# Fitting an antibody to a charged helical surface

How does an antibody grip a surface crowded with acidic and basic side chains? Charged groups are comfortable in water, so burying one usually pays only if it meets a well-placed partner. That is the problem posed by this largely helical site on anthranilate phosphoribosyltransferase from an unclassified Shewanella.

Target sequence, possibly one domain of the protein: MTELILDGMTINERLFTLGLMEKFDCAIREHDREVAVSLLVKAKLTEAQASETVAVIFQNSEKYGF

Starting antibody Fv: VH: QVQLQQPGAELVKPGASVKLSCKASGYTFTDYGMHWVKQRPGRGLEWIGRIYPYEDLVKYNEKFKSKATLTVDKPSSTAYMQLSSLTSEDSAVYYCARYYDDGNPSLGYWGQGTTLTVSS VL: QAVVTQESALTTSPGETVTLTCRSSTGAVTTSNYANWVQEKPDHLFTGLIGGTSNRVPGVPARFSGSLIGDKAALTITGAQTEDEAIYFCALSSNSRFVFGGGTKLTVL

A model of the two together, with the target as the first chain:
């Protein structure tokens, strides 16, 4: 199995490259922290990084129209 | 207009399985998860589970994990819930519901419900 | 796990203000529970009213408002009308999961 090289990509670029963007967007709309975090971990964030990223997204959801 | 269409009734025998449908229209089906809710008289509402349009993104209430199986058919924009090993405890009205698009968990859109009767 | 508790029944009159409450067995209800209020009218007609504690679903009359009062979520109907006679369910959400209360039957006489 060929491992994709994600270094140097933004989170959105990683999710797009991995085909996870639609799943992540659904998880964010549903406020499903567990799934959103798990998808970011598949995109090679640590669990701590993923958790903080999701927390920031939810904190800003009204501000950015999520 | 967002609409969630469910058959009005299903009659089944104990021990059988049934597959309940929820046909969505008025939005892009893959953009939202579908939630399922059980209502029995005097028992209020119980959340059964939720499926994102992709089958590997399913969550269940632990009470229903061995009872319910959630699937979708993307081409027909239809969500399904299969209930197995039916007993009289499964007689209820079953709803599909979707979040309203306001950035919050808001069950804003509801189907009309399917009344399931499990009878010998 | 969490048990969500609502008044079983309340009675009000047209024009009065009435407040329904929603409490959790696990502690105070906060904005992180995204409290929902759903109305059930005869023939299983469900309508979402409030989500995210206080966000009114578009098309819902302005007399319906959601808030936190102390440790509880609350639905306030300011100037109740006869068509508001219904059963009102509270639901608390976490990680896309919901726990429903038992419902409050509101009678408007």
């Amino acid at each position: 199995m060929t491992e994709l090289i994600l270094d140097g990509m933004t989170i959105n670029e990683r999710l797009f490259t991995l085909g996870l963007m639609e799943k992540f967007d659904c998880a964010i709309r549903e406020h499903d922290r567990e799934v959103a975090v798990s998808l970011l971990v598949k995109a090679k964030l640590t669990e701590a990084q993923a958790s903080e990223t999701v927390a920031v997204i939810f904190q800003n959801s009204e501000k950015y129209g999520f | 207009q967002v609409q969630l269409q469910q058959p009005g009734a299903e009659l089944v025998k104990p021990g059988a399985s049934v597959k309940l449908s929820c046909k969505a229209s008025g939005y892009t089906f893959t953009d939202y998860g579908m939630h399922w809710v059980k209502q029995r008289p005097g028992r209020g509402l119980e959340w059964i589970g939720r499926i994102y349009p992709y089958e590997d993104l399913v969550k269940y209430n632990e009470k229903f994990k061995s009872k319910a199986t959630l699937t979708v058919d993307k081409p027909s924009s239809t969500a399904y819930m299969q209930l197995s090993s039916l007993t009289s405890e499964d007689s209820a009205v079953y709803y599909c519901a979707r979040y309203y698009d306001d950035g919050n968990p808001s069950l804003g859109y509801w189907g009309q419900g399917t009344t399931l009767t499990v009878s010998s | 796990q969490a048990v969500v508790t609502q008044e079983s029944a309340l009675t009000t009159s047209p024009g009065e203000t009435v407040t329904l409450t929603c409490r959790s067995s696990t502690g105070a209800v906060t904005t992180s529970n995204y409290a929902n209020w759903v109305q059930e009218k005869p023939d299983h007609l469900f309508t979402g009213l409030i989500g995210g504690t206080s966000n009114r679903v578009p098309g819902v009359p302005a007399r319906f408002s959601g808030s936190l009062i102390g440790d509880k979520a609350a639905l306030t109907i300011t100037g109740a009308q006869t068509e508001d006679e219904a059963i009102y369910f509270c639901a608390l959400s976490s990680n896309s999961r919901f726990v429903f209360g038992g419902g409050t039957k509101l009678t408007v006489l």

All structures and binding effects here are computed, not measured. H: and L: mark the antibody's heavy and light chains, while unprefixed residues, such as histidine H31, belong to the target. Numbering is sequential along each chain. Each step mutates the incumbent, the best design so far.

## Step 1

Problem: The starting design has no reliable pose, so its contacts are unknown. What does H:Y32Q/H:P105Y do in CDR-H1 and CDR-H3?

Solution: Computed binding goes down, and the start remains the incumbent. The variant also lacks a dependable pose, leaving the cause open.

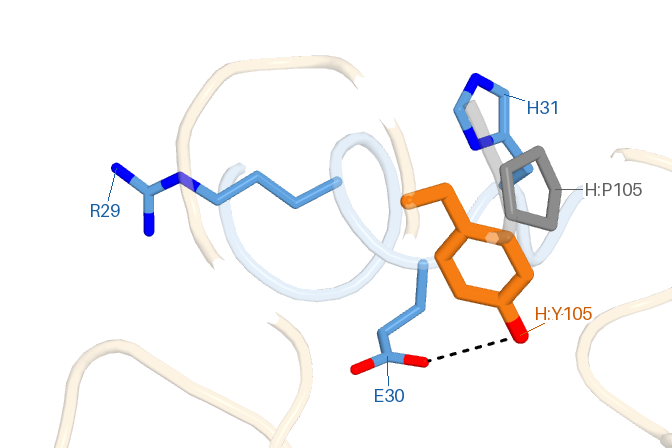
H:P105Y near R29, E30 and H31, with the old side chain gray, the new one orange and target residues blue. Dashes in these pictures mark polar contacts in a single prediction; the text counts only contacts that most of the models share.

## Step 2

Problem: What if H:Y52D/L:N95Y removes a ring from CDR-H2 and adds one to CDR-L3?

Solution: The modelled interaction gets weaker, with no trustworthy contacts to explain why.

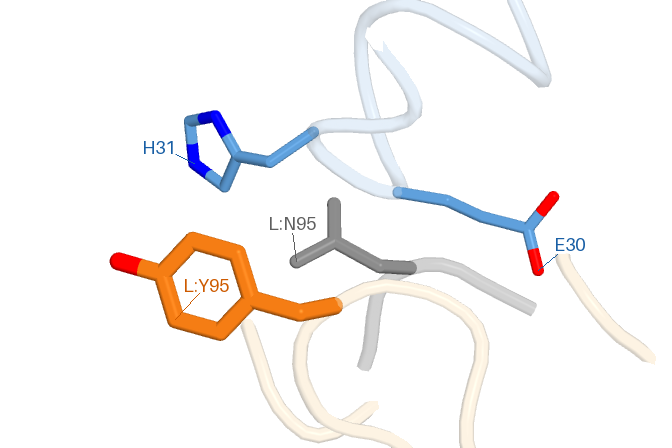
Overlay of L:N95Y near E30 and H31.

## Step 3

Problem: H:G33K/H:Y99N adds a long cation to CDR-H1 and shrinks a CDR-H3 side chain. What follows?

Solution: The modelled interface deteriorates. The pose stays uncertain, and the pair is dropped.

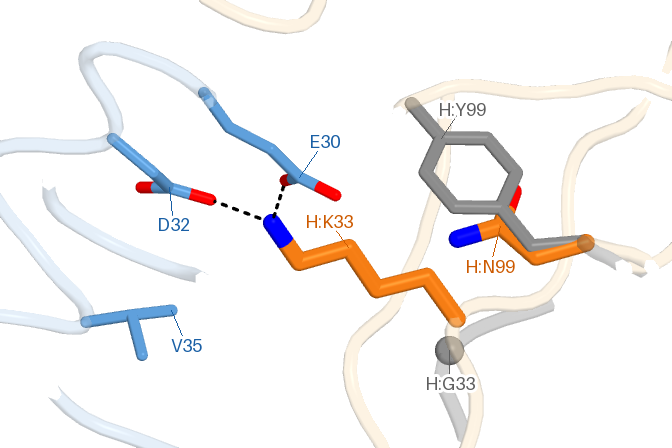
Overlay of H:G33K/H:Y99N near E30, D32 and V35.

## Step 4

Problem: How does removing a charge and a ring through H:D31N/L:Y34A affect the design?

Solution: Computed binding falls, again without a pose to interpret.

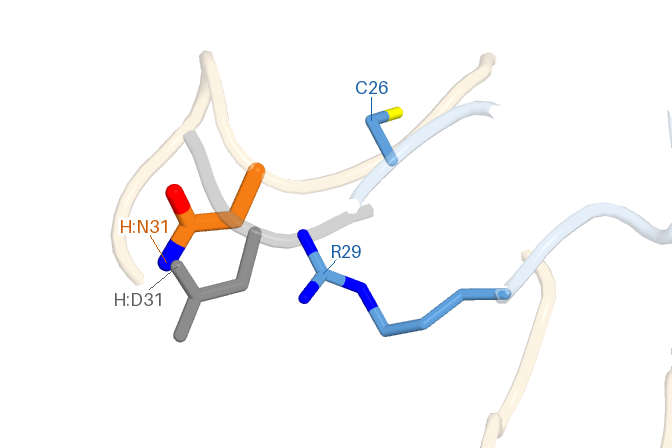
H:D31N near C26 and R29.

## Step 5

Problem: What happens when H:L57D/L:Y34R puts charges into CDR-H2 and CDR-L1?

Solution: The result is a weaker modelled interaction, with no clear structural cause. The start stays in place.

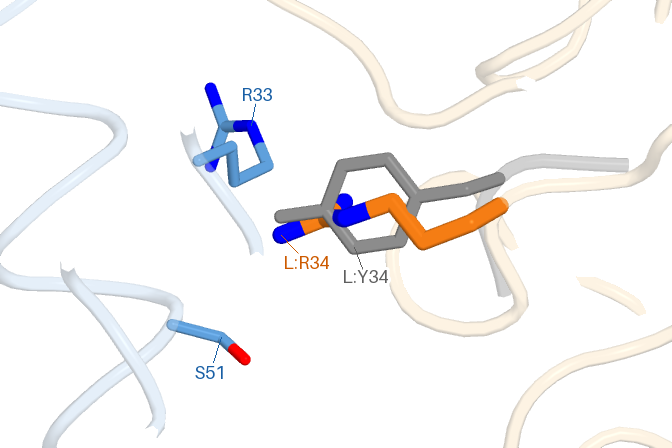
Overlay of L:Y34R near R33 and S51.

## Step 6

Problem: H:Y100T/H:D102K trims a ring and reverses a charge in CDR-H3. How does it fare?

Solution: Computed binding goes up, giving a new incumbent with a credible pose. H:K102 rests against R29, while H:T100 makes no lasting target contact. Lysine beside arginine is no charge match, so the gain may reflect packing, loop shape or the target's overall acidity. Neither mutation can be credited alone.

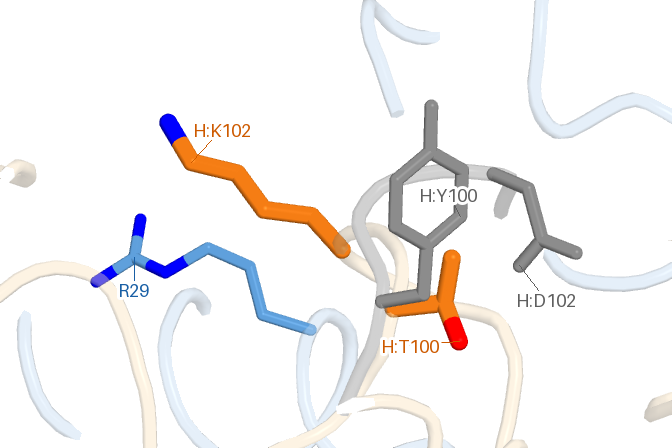
Overlay of H:Y100T/H:D102K with R29.

## Step 7

Problem: The H:G33 backbone hydrogen-bonds to E30, and H:P105 lies against H31. What does H:G33E/H:P105I do?

Solution: The modelled interface deteriorates sharply, and the pose becomes uncertain. A side chain at H:33 may crowd E30, and an acidic one could also repel it.

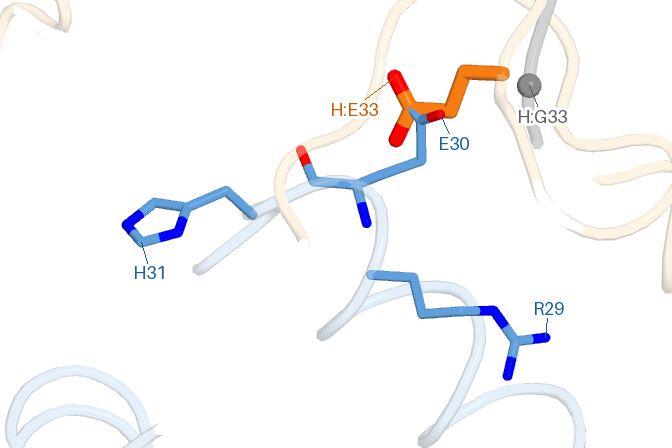
Overlay of H:G33E near R29, E30 and H31.

## Step 8

Problem: L:N95 touches E34 and hydrogen-bonds to its backbone, while H:G33 holds E30. What about serine at both, H:G33S/L:N95S?

Solution: Computed binding drops steeply, leaving no reliable pose. Serine may be too large for the glycine site, too short to replace asparagine, or both.

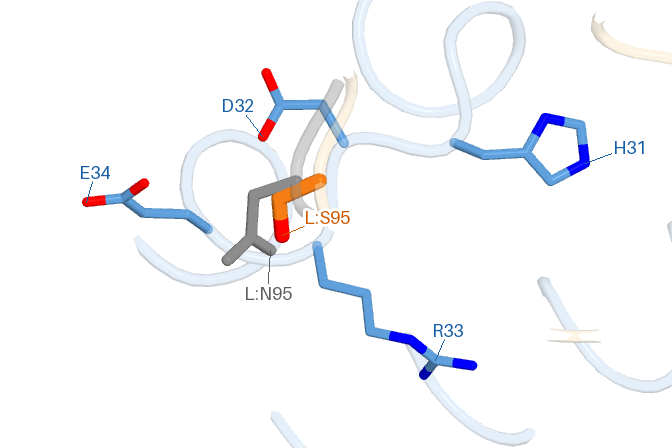
L:N95S near D32, R33 and E34.

## Step 9

Problem: H:R50 in CDR-H2 forms salt bridges with E30 and D32, and H:K102 leans on R29. What comes of H:R50N/H:K102R?

Solution: The modelled interaction gets much weaker, and the variant cannot be placed reliably. Neutral asparagine cannot form those bridges, a plausible cause, although H:K102R may contribute.

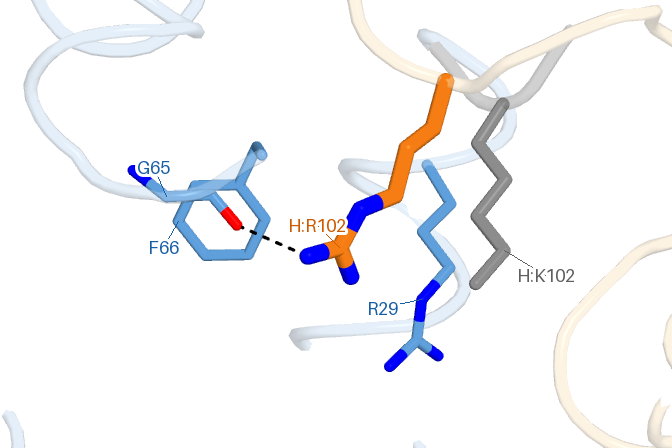
H:K102R near R29, G65 and F66.

## Step 10

Problem: H:K59 in CDR-H2 pairs with the acids D32 and E34, and L:N95 also holds E34. How does H:K59N/L:N95Y fare?

Solution: Computed binding goes far down, with no convincing pose. Lost charge pairing or a bulky ring beside E34 could be responsible.

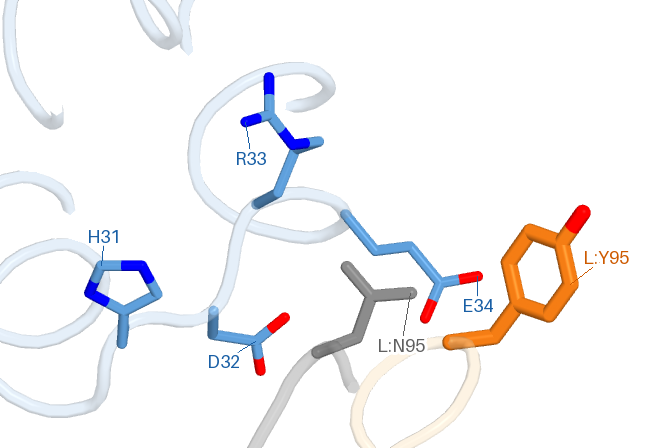
Overlay of L:N95Y near D32, R33 and E34.

## Step 11

Problem: At the same positions facing D32 and E34, what does H:K59R/L:N95H do?

Solution: Again the modelled interface deteriorates greatly and the pose is unresolved. Keeping the positive charge is not sufficient in this pair, so the shape of lysine, asparagine or both probably matters.

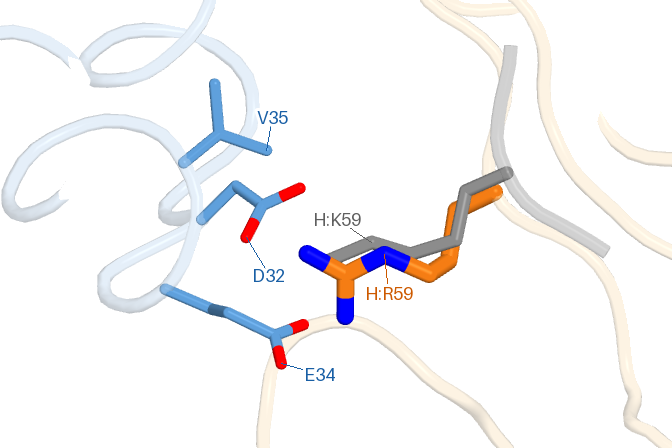
Overlay of H:K59R near D32, E34 and V35.

## Step 12

Problem: H:D31 only grazes R29, while H:P105 sits against the target's H31. What follows from H:D31N/H:P105V?

Solution: The modelled interaction weakens markedly, so the step 6 design remains the incumbent. No dependable pose emerges. Proline may hold CDR-H3 in a shape that tyrosine, isoleucine and valine cannot, though none is tested alone.

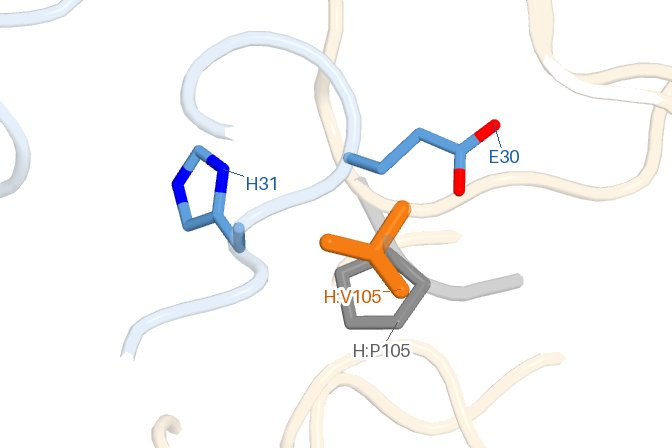
H:P105V near E30 and H31.

## Step 13

Problem: The H:G103 backbone hydrogen-bonds to H31 and to the backbone of R29. L:S32 has no persistent target contact. What does H:G103N/L:S32N change?

Solution: The modelled interface improves, and both mutations are kept. H:N103 retains the backbone bonds, adds side-chain hydrogen bonds to H31 and S61, and nestles against I28, F58 and S61. Elsewhere, L:Y34 gains a hydrogen bond to E62 and H:R50 loses its E30 salt bridge. Since L:N32 finds no steady partner, H:N103 is the likelier contributor, though it is not isolated.

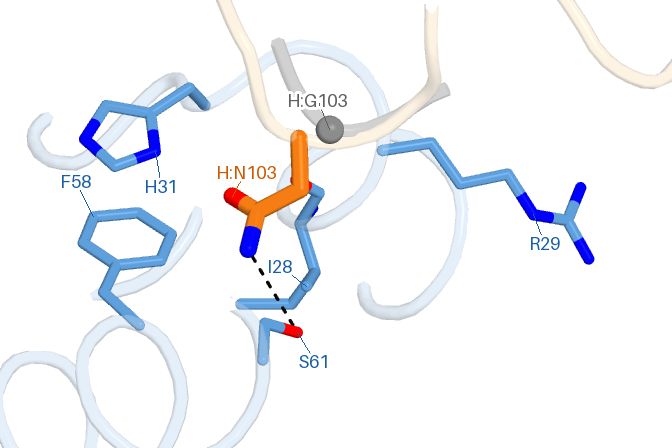
H:G103N among I28, R29, H31, F58 and S61.

## Step 14

Problem: H:D31 brushes R29, and H:Y99 lies against E30, hydrogen-bonding to its backbone. What results from H:D31L/H:Y99R?

Solution: Computed binding falls sharply. H:R99 keeps those contacts and adds an E30 salt bridge, H:L31 skims C26 and R29, and H:Y54 gains a hydrogen bond to E22. However, H:Y52 loses its packing with R29, H:L57 its packing with C26, and H:N103 its backbone bond to R29. The new bridge apparently cannot repay the disturbed fit around it.

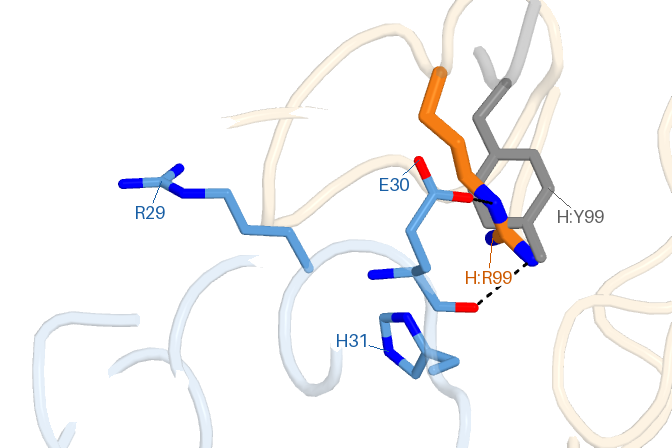
H:Y99R near R29, E30 and H31.

## Step 15

Problem: H:L57 rests on K23 and C26, while H:D101 has no stable target partner. What is the effect of H:L57I/H:D101K?

Solution: The modelled interaction gets stronger, and this becomes the incumbent. H:I57 touches the same residues, and H:K101 has no stable partner either. Elsewhere, H:D31 forms a salt bridge with R29, H:R50 regains its E30 bridge, and H:N103 hydrogen-bonds to the F58 backbone, while H:Y52 loses its packing with E30. The benefit seems indirect, perhaps from loop adjustment or a better overall charge match.

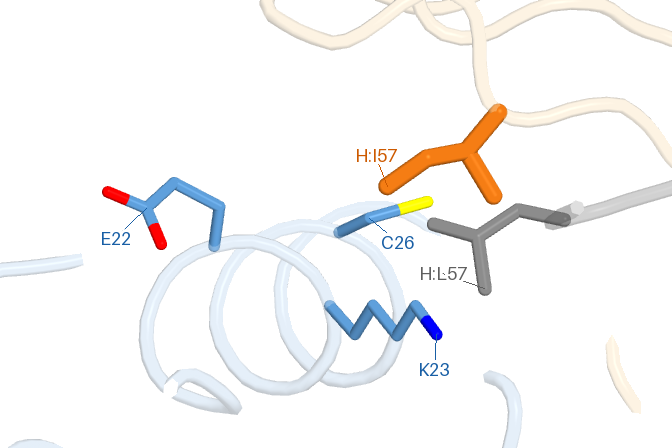
H:L57I near E22, K23 and C26.

## Step 16

Problem: H:Y52 lies against C26 and R29 and hydrogen-bonds to R29. H:N103 engages R29, H31, F58 and S61. What does H:Y52D/H:N103G do?

Solution: The modelled interface deteriorates severely, with no reliable pose. Aspartate lacks the ring and glycine lacks any side chain, so lost packing and hydrogen bonding are likely causes.

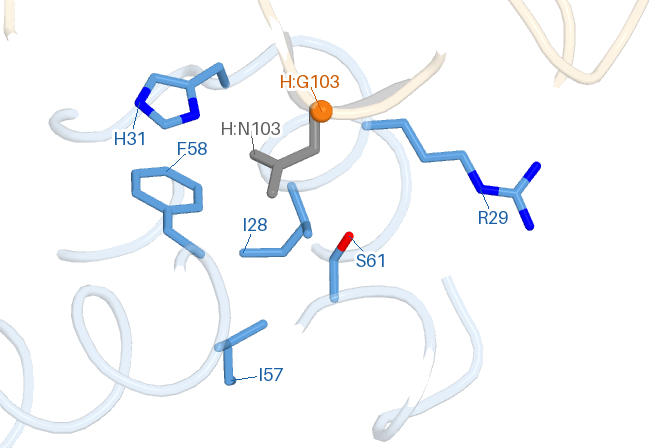
Overlay of H:N103G near R29, H31, F58 and S61.

## Step 17

Problem: H:K59 bridges D32 and E34, and H:P105 touches H31. How does H:K59P/H:P105E fare?

Solution: Computed binding plunges and the pose becomes uncertain, so the incumbent stands. Removing a cation and adding an anion probably suits this acidic patch poorly, and either proline change could distort the backbone.

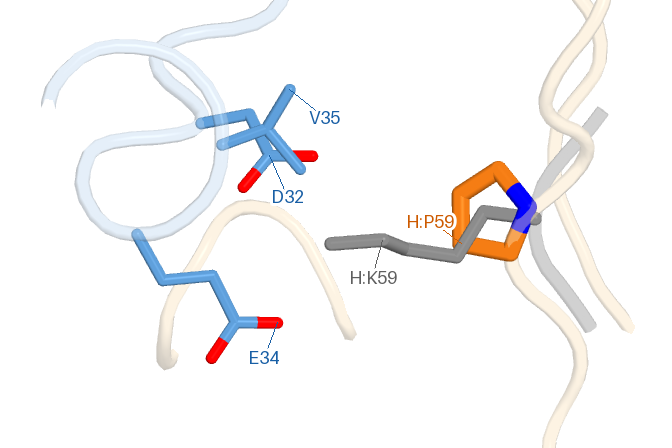
Overlay of H:K59P near D32, E34 and V35.

## What this target wants

The best design comes from step 15 and carries H:L57I/H:Y100T/H:D101K/H:D102K/H:G103N/L:S32N. Its computed binding is far above that of the start, and its predicted interface is moderately confident.

Final sequence: VH: QVQLQQPGAELVKPGASVKLSCKASGYTFTDYGMHWVKQRPGRGLEWIGRIYPYEDIVKYNEKFKSKATLTVDKPSSTAYMQLSSLTSEDSAVYYCARYTKKNNPSLGYWGQGTTLTVSS VL: QAVVTQESALTTSPGETVTLTCRSSTGAVTTNNYANWVQEKPDHLFTGLIGGTSNRVPGVPARFSGSLIGDKAALTITGAQTEDEAIYFCALSSNSRFVFGGGTKLTVL

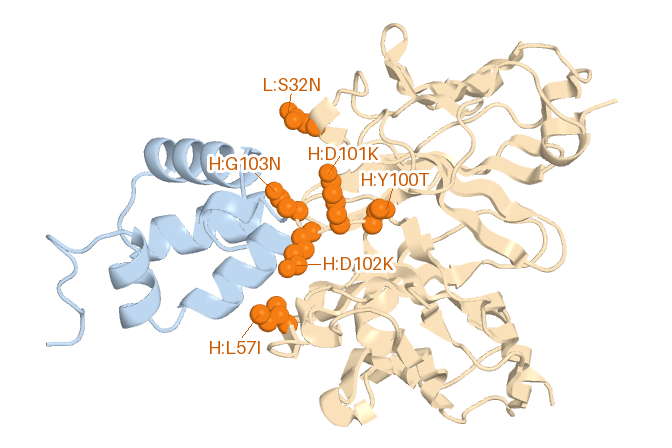
The final complex, with the target pale blue, the binder pale orange and side chains that differ from the start as orange spheres.

Because mutations come in pairs, preferences at single positions are inferences. The predictions favor precisely placed cations against the acids E30, D32 and E34: arginine at H:50 and lysine at H:59. Around them they favor neutral hydrogen-bonding groups, with H:G33, H:H35, H:Y99 and L:S96 meeting E30, and asparagine L:N95 reaching the backbone of R33 and E34.

On the neighboring helix, the models favor tyrosine at H:52 and aspartate at H:31 for R29, and an aliphatic side chain at H:57 for K23 and C26. The target's H31 is held by proline H:P105, tyrosine L:Y34 and asparagine H:N103, which also reaches F58 and S61. Lysines at H:101 and H:102 accompany predicted gains, although neither forms a salt bridge with the target.

The predictions argue against adding a side chain at H:33, replacing H:P105 or L:N95, stripping the contacting tyrosines, or altering the cations at H:50 and H:59. They favor charge pairing that leaves the surrounding packing and backbone bonds intact.